Student: An exposed phenylalanine sits on a loop at the edge of a mostly helical site. It belongs to our target, a DUF1798 domain-containing protein from Nosocomiicoccus, and the binder is a nanobody.

The target sequence is: MNSDLKSSDLRMYLKEVKHKYETAQNGYNYSFENEIQPFLNYADKIATSIESISSDRYYNSDTKVKLSQQITELAMACHKKEFKTRLFNEKFKFISMWFNYIINKELI

The starting nanobody is: QLQLVESGGGLVQAGGSLRLSCTASGSTYLMGWFRQGPGKEREFVAVIPFRGTFSYYVDSVKGRFTISRDNAKNTLYLQMNSLKSEDTAVYYCAAKQRSSFNFDYWGKGTRVTVSS

This is the structural model for those sequences.
């Protein structure tokens, strides 16, 4: 398990997933092998590292599982132009809230 | 070790339909179909995650092919409609476990031939 997760990695994920979603909404067609798969691999590393972070009262085991799942699911869905904006915003807000919590509490 | 077995390939006339199946020996994180036509490099066709509602397709098959999976049977499907001669290829089932960088598990492939 890689424990080198940095705050900049979390912020970069949020920036990239939003950028990919906006780009898809503007009509860009992603290549699976060249663009989507590398991002899925990146997101999986983030999700795996998130699961290894120490728990506290609020960032507990149930939250870790849900956060990890949302990270990987959004990483795929953000490339699809048919992915509804309301659902994107809900997932993005959920992930962003926990990333900010992790950063502000210095859990990494 | 995870094993993947494809079936359902065959000879079909242009405009016809064919359904491919792939049975996995265990659970997978991400499954997909790739194909290799005569004299061509292997190309991505479609992918579907174990969880979630989204599948992704290469543009040339969009609207004609549908990927699905039955998690209770560890089986992946590819419904191919409105087949064209350009769809002639060996079709490979592939799987990626979580934490893996690449699709590490591949079937032997099943041959699809679309005749005029």
């Amino acid at each position: 398990m890689n424990s080198d997760l940095k705050s900049s990695d979390l912020r970069m994920y949020l920036k990239e997933v939003k950028h990919k979603y906006e780009t898809a909404q503007n009509g860009y067609n992603y290549s699976f092998e060249n663009e989507i798969q590398p991002f899925l691999n990146y997101a999986d590393k983030i999700a795996t590292s998130i699961e290894s972070i120490s728990s506290d009262r609020y960032y507990n085991s149930d939250t870790k599982v849900k956060l990890s799942q949302q990270i990987t699911e959004l990483a795929m869905a953000c490339h699809k132009k048919e992915f509804k904006t309301r659902l994107f915003n809900e997932k993005f807000k959920f992930i962003s809230m926990w990333f900010n919590y992790i950063i502000n509490k210095e859990l990494i | 070790q995870l094993q993947l077995v494809e079936s359902g390939g065959g000879l079909v006339q242009a405009g016809g339909s064919l359904r491919l199946s792939c049975t996995a020996s265990g659970s997978t994180y991400l499954m997909g179909w790739f194909r290799q036509g005569p004299g061509k490099e292997r190309e991505f066709v479609a992918v579907i995650p174990f969880r979630g509602t989204f599948s992704y397709y290469v543009d040339s098959v969009k609207g004609r092919f549908t990927i699905s999976r039955d998690n209770a049977k560890n089986t992946l499907y590819l419904q191919m409609n409105s087949l064209k001669s350009e769809d002639t290829a060996v079709y490979y089932c592939a799987a990626k476990q979580r934490s893996s960088f690449n699709f590490d598990y591949w079937g032997k492939g099943t041959r699809v031939t679309v005749s005029s």

How should I read comparisons between its variants?

Tutor: Every structure and every effect on binding here is predicted by computation, not measured. Each variant is made from the running best, initially the starting nanobody, and compared with it. Numbering runs sequentially along each chain, with no antibody scheme, so that phenylalanine is target F32.

Student: What happens with L30G and F54W in the binder?

Tutor: The modelled interaction gets much weaker. Beforehand, binder L30 grazes target L40 and M76, while binder F54 rests against target A77, K80 and F83. The variant has no reliable docked position, so there are no new contacts to read. A more flexible loop or an oversized ring could be responsible.

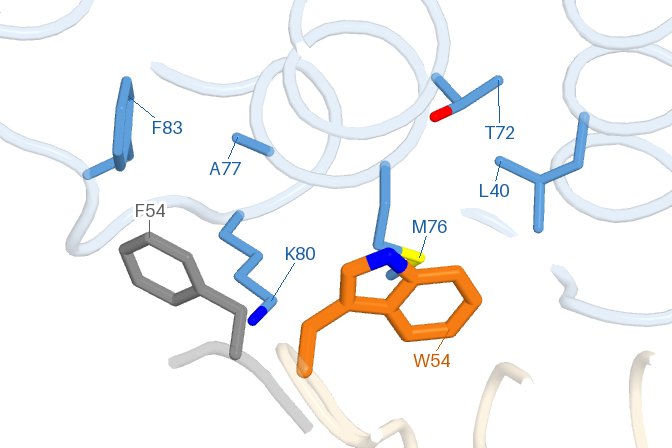
Binder edit F54W is shown near target M76, A77, K80 and F83, with the old side chain gray, the new one orange and target residues blue. Each close-up shows one of several predicted models, with close polar atoms joined by dashes; a bond that most other predictions lack is treated as absent in the text.

Student: How about V47M with F101P?

Tutor: This variant is expected to be a weaker binder. Binder M47 keeps the valine's contact with target F32 and also reaches L40 and M76. Binder P101 keeps a backbone hydrogen bond to target N41 and adds one to Q37, but loses the packing on K45. Contacts mostly grow, so they don't explain the decline.

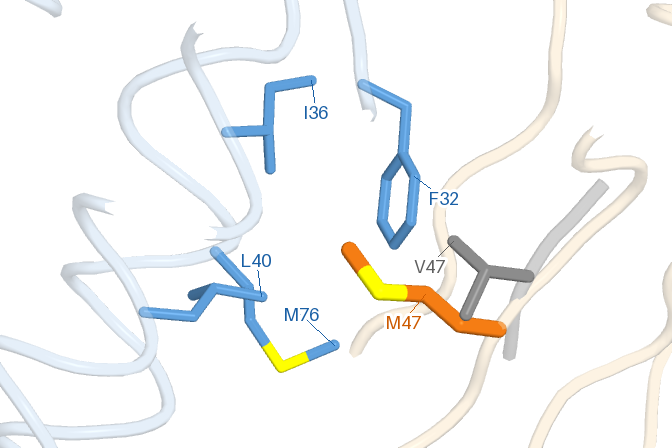
Binder edit V47M is shown with target F32, I36, L40 and M76.

Student: And R51S together with F54V?

Tutor: The modelled interaction gets stronger, and both edits enter the running best. Binder R51 skims target Q69 and E73, whereas the serine skims only E73. Binder V54 retains target A77 and K80 and trades F83 for M76. A compact hydrophobic group may fit this helix better, though this variant alone can't apportion the credit.

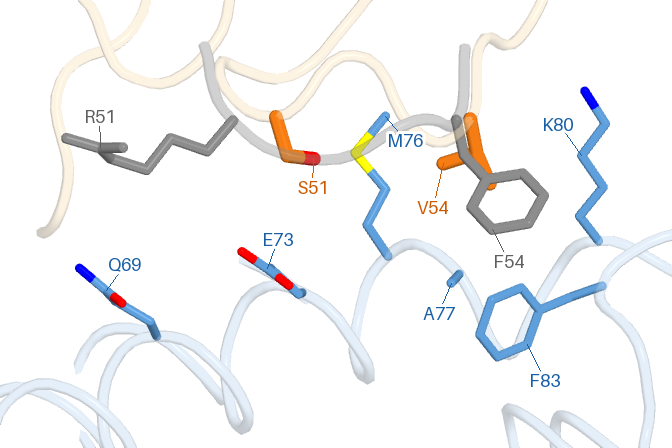
Binder edits F54V and R51S appear with target Q69, E73, M76, A77, K80 and F83.

Student: What does F101W do?

Tutor: Predicted binding stays about the same, so F101 remains. Either ring lies against target N41 and K45, with the backbone hydrogen-bonded to N41. The extra aromatic surface apparently finds nothing more to use.

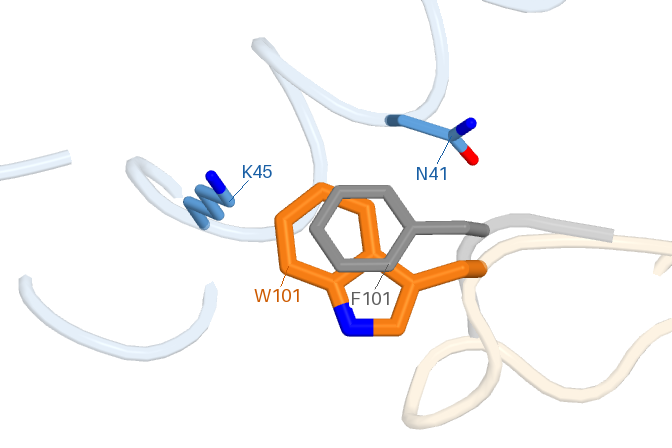
Binder edit F101W is drawn beside target N41 and K45.

Student: What about P49G?

Tutor: The modelled interaction is essentially unchanged, and the running best keeps its proline. Binder P49 sits against target M76, which glycine hardly reaches, and binder V54 loses contact with target K80. Neither contact seems decisive here.

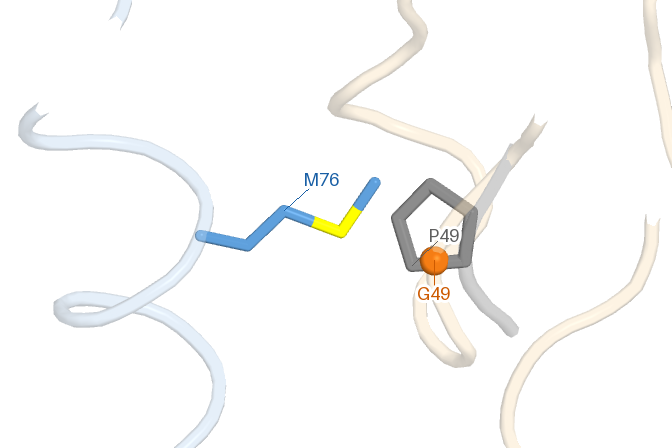
Binder edit P49G is shown next to target M76.

Student: How does R98S fare?

Tutor: It is expected to be a weaker binder. Binder R98 forms a salt bridge with target E51 and a hydrogen bond with S68, while serine makes no lasting contact. It probably lacks both the reach and the positive charge that this acidic patch suits.

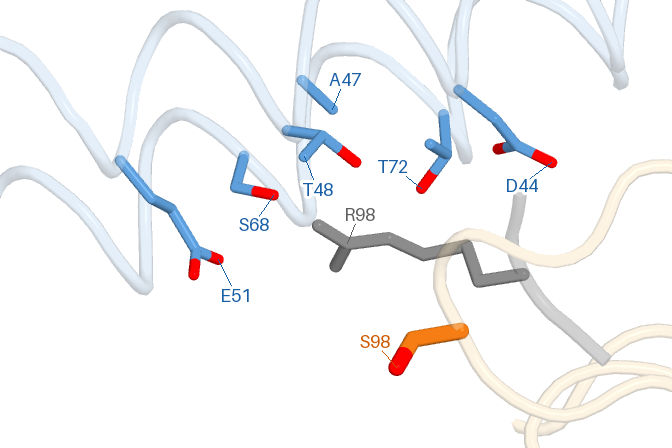
Binder edit R98S appears among target D44, T48, E51 and S68.

Student: And next door, S99G?

Tutor: The modelled interaction gets stronger, so G99 joins the running best. The serine only brushes target D44 and T48, but the glycine's backbone hydrogen-bonds to D44. Binder Y29 also settles against target D44 and T72, although some packing elsewhere goes, including binder L30 on target M76. Glycine allows unusual backbone angles, which may let the loop approach the helix more closely.

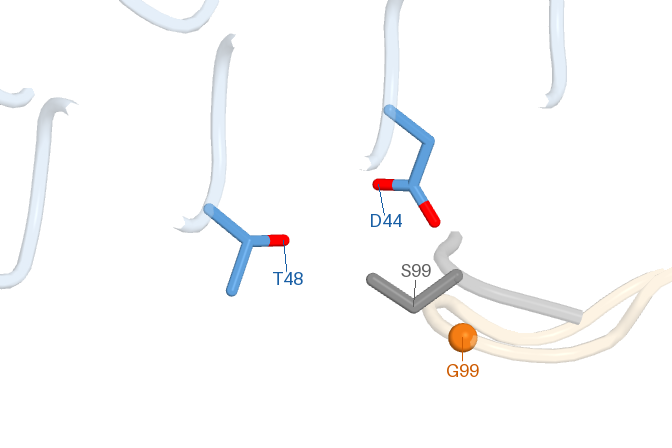
Binder edit S99G is shown with target D44 and T48.

Student: What comes of F101D?

Tutor: A stronger binder is expected, and D101 is carried forward. The backbone hydrogen bonds to target Q37 and N41 persist, while the ring's packing on N41 disappears. Aspartate may suit these polar surroundings, with target K45 nearby, but no new salt bridge appears to account for the gain.

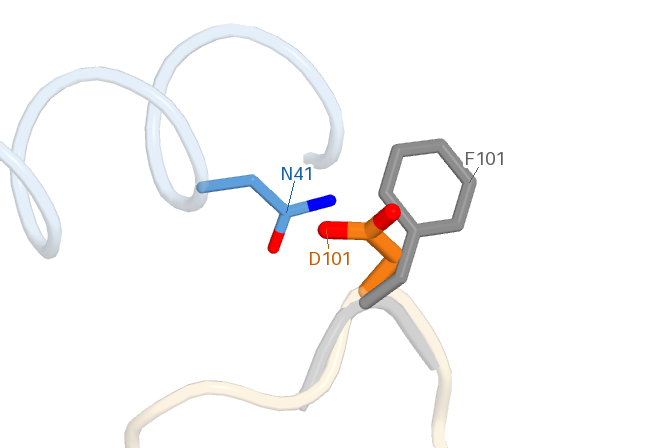
Binder edit F101D is drawn beside target N41.

Student: Suppose we combine G99Y and F103M?

Tutor: The modelled interaction gets weaker. Binder Y99 leans on target T48 but gives up the backbone bond to D44. Binder M103 still meets target F32, yet loses the phenylalanine's contact with Q37. Binder Y29 also leaves target T72. Either edit could carry the cost.

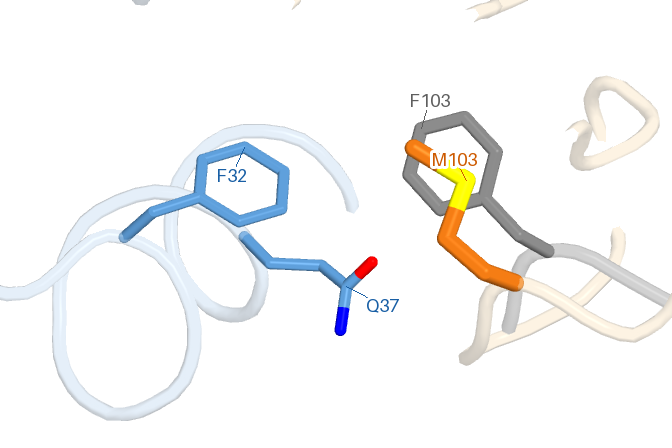
Binder edit F103M is shown with target F32 and Q37.

Student: What about S55E with F103L?

Tutor: That pair is expected to make a weaker binder. Binder position 55 bonds to target K80 through its backbone with either side chain. Binder L103 touches target F32 but not Q37, and binder D101 loses its bond to Q37 too, though binder K96 gains a salt bridge with target D44. Both replacements at 103 lose Q37, suggesting that the ring spans this spot better, but neither is tested alone.

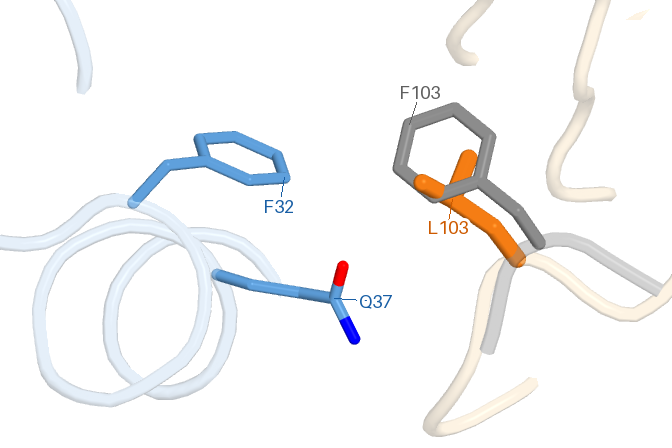
Binder edit F103L appears beside target F32 and Q37.

Student: And S55W with D101G?

Tutor: Here the modelled interaction weakens. Binder W55 keeps the backbone bond to target K80, and binder G101 keeps those to target Q37 and N41, so the contacts offer no explanation. Lost charge, a looser loop or an exposed tryptophan are all possibilities.

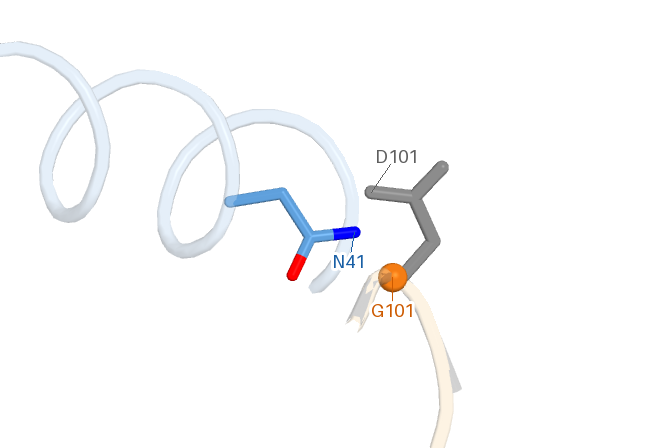
Binder edit D101G is shown near target N41.

Student: What does L30P do?

Tutor: The variant is expected to be a much weaker binder. Leucine's light touch on target L40 and M76 vanishes, and neighboring binder Y29 loses its hold on target D44 and T72. New salt bridges, from binder K96 to target D44 and binder D101 to target K45, don't compensate. Proline restricts the backbone and may distort the loop that positions Y29.

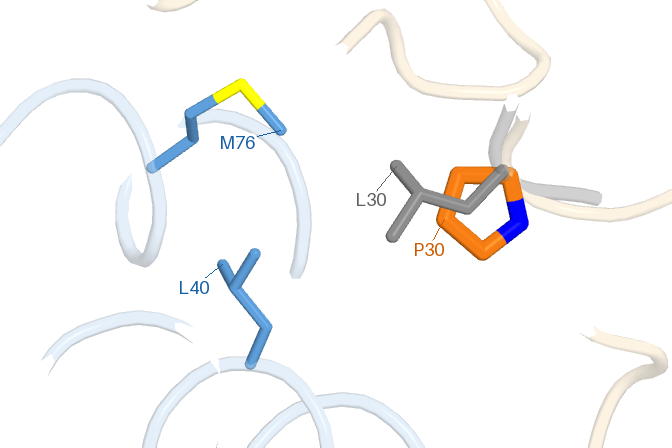
Binder edit L30P is drawn with target L40 and M76.

Student: What if the tyrosine itself changes, in Y29P?

Tutor: The modelled interaction gets far weaker. Binder Y29 lies against target D44 and T72 and hydrogen-bonds to T72, whereas proline has no stable contact. Tyrosine offers a broad ring and a hydroxyl together, and losing them probably matters, although proline may also bend the loop.

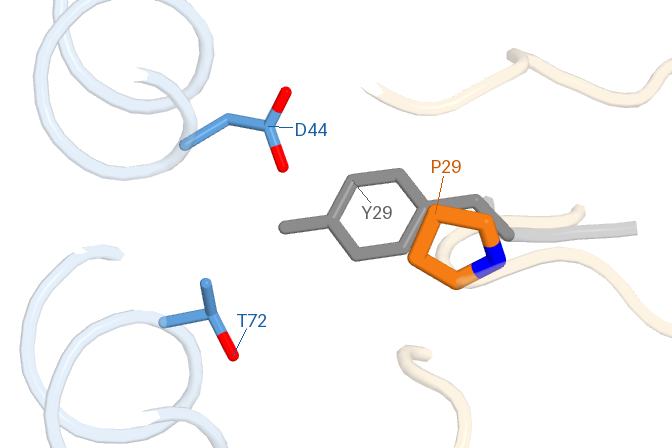
Binder edit Y29P is shown with target D44 and T72.

Student: How about restoring arginine with S51R?

Tutor: Predicted binding holds roughly level, so S51 stays. In the running best, that serine hydrogen-bonds to target E73. Arginine merely grazes target Q69, but the backbones of binder T53 and V54 take up bonds to E73, perhaps compensating. This suggests that F54V supplies the earlier paired gain, although the surrounding design now differs.

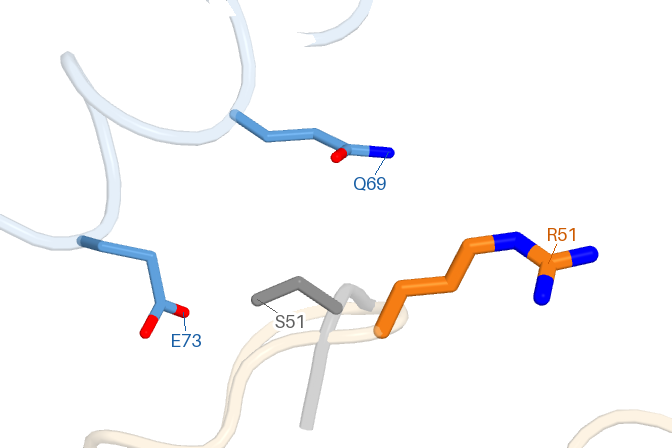
Binder edit S51R appears near target Q69 and E73.

Student: What happens with S55T and R98E?

Tutor: A far weaker binder is expected. Binder T55 preserves the backbone bond to target K80. Binder R98 has salt bridges to target D44 and E51 and a hydrogen bond to T48, while glutamate only skims T48. The bonds from binder Y29 to target T72 and binder G99 to target D44 also go. Charge repulsion is the likely cause, consistent with the smaller loss from neutral serine, though S55T may contribute.

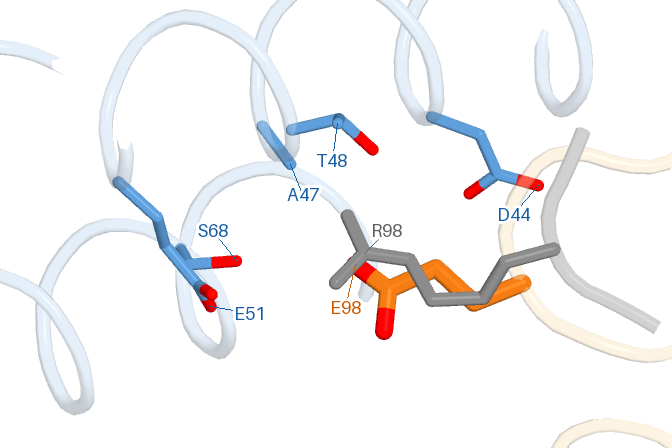
Binder edit R98E is shown among target D44, A47, T48, E51 and S68.

Student: And K96Y with N102S?

Tutor: The modelled interaction becomes weaker. Binder Y96 keeps the lysine's hydrogen bond to target N41 and adds packing there. Binder position 102 scarcely meets target Q37 either way, but binder D101 loses its bond to Q37. That loss, or removing a positive charge near target D44, might be the reason; the edits can't be separated.

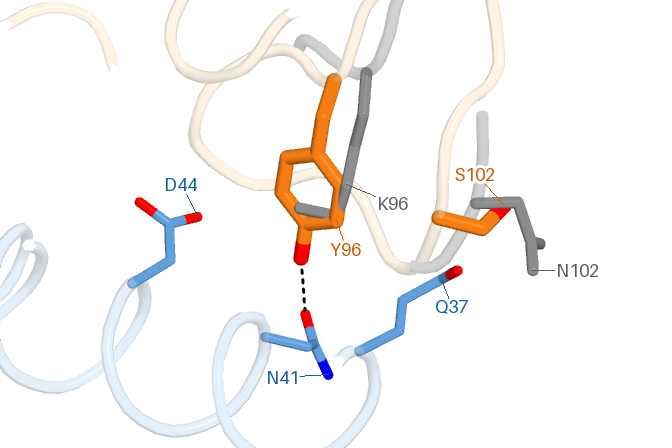
Binder edits K96Y and N102S are drawn with target Q37, N41 and D44.

Student: What does V54A do?

Tutor: It is expected to give a weaker binder. Valine covers target E73, M76 and A77, while alanine no longer reaches A77, and binder Y29 loses target T72 as well. Alanine is probably too small to fill this spot.

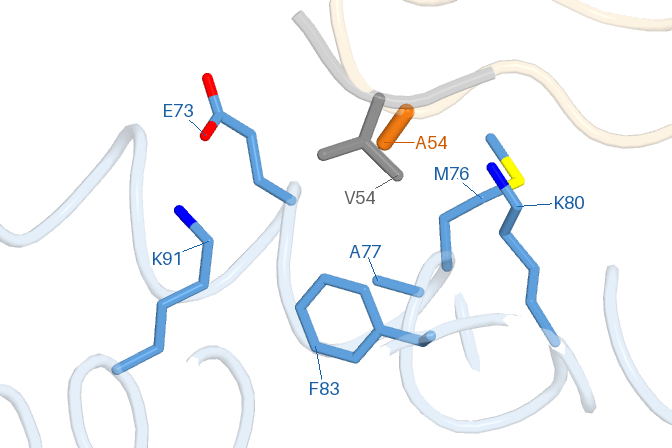
Binder edit V54A is shown near target E73, M76, A77 and K80.

Student: Which design is best overall?

Tutor: The one carrying R51S, F54V, S99G and F101D. It is expected to be a much stronger binder than the start, and its interface is predicted with confidence.

Its sequence is: QLQLVESGGGLVQAGGSLRLSCTASGSTYLMGWFRQGPGKEREFVAVIPFSGTVSYYVDSVKGRFTISRDNAKNTLYLQMNSLKSEDTAVYYCAAKQRGSDNFDYWGKGTRVTVSS

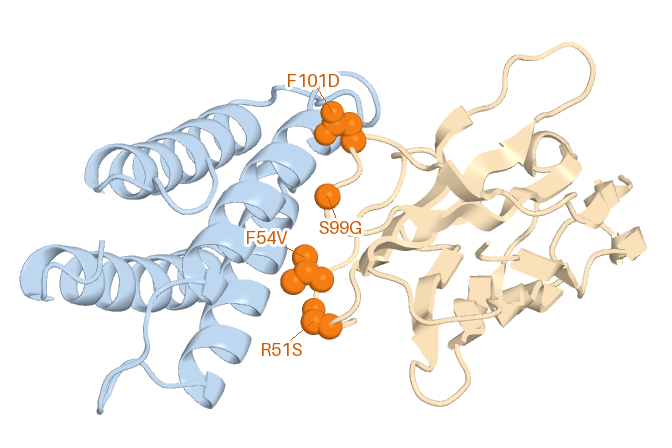
The whole final complex is shown with the target pale blue, the binder pale orange and the side chains that differ from the start as orange spheres.

Student: So what does this target want from a binder?

Tutor: The predictions favor a long, positive side chain at binder position 98, facing target D44 and E51, and tyrosine at binder 29, against target D44 and T72. They favor glycine at binder 99 and aspartate at 101, whose backbones bond to the helix bearing target Q37, N41 and D44. At binder 54 they prefer a hydrophobic side chain of valine's size over target M76 and A77.

Binder F44, V47 and F103 gather around target F32, and binder K96 bonds to target N41, although the case for keeping V47, K96 and F103 rests on paired edits, and F44 is untested. Binder positions 49 and 51 tolerate the alternatives tried. The predictions argue against proline at binder 29 or 30, alanine at 54, the pairing of L30G with F54W, and removing or reversing the charge at 98.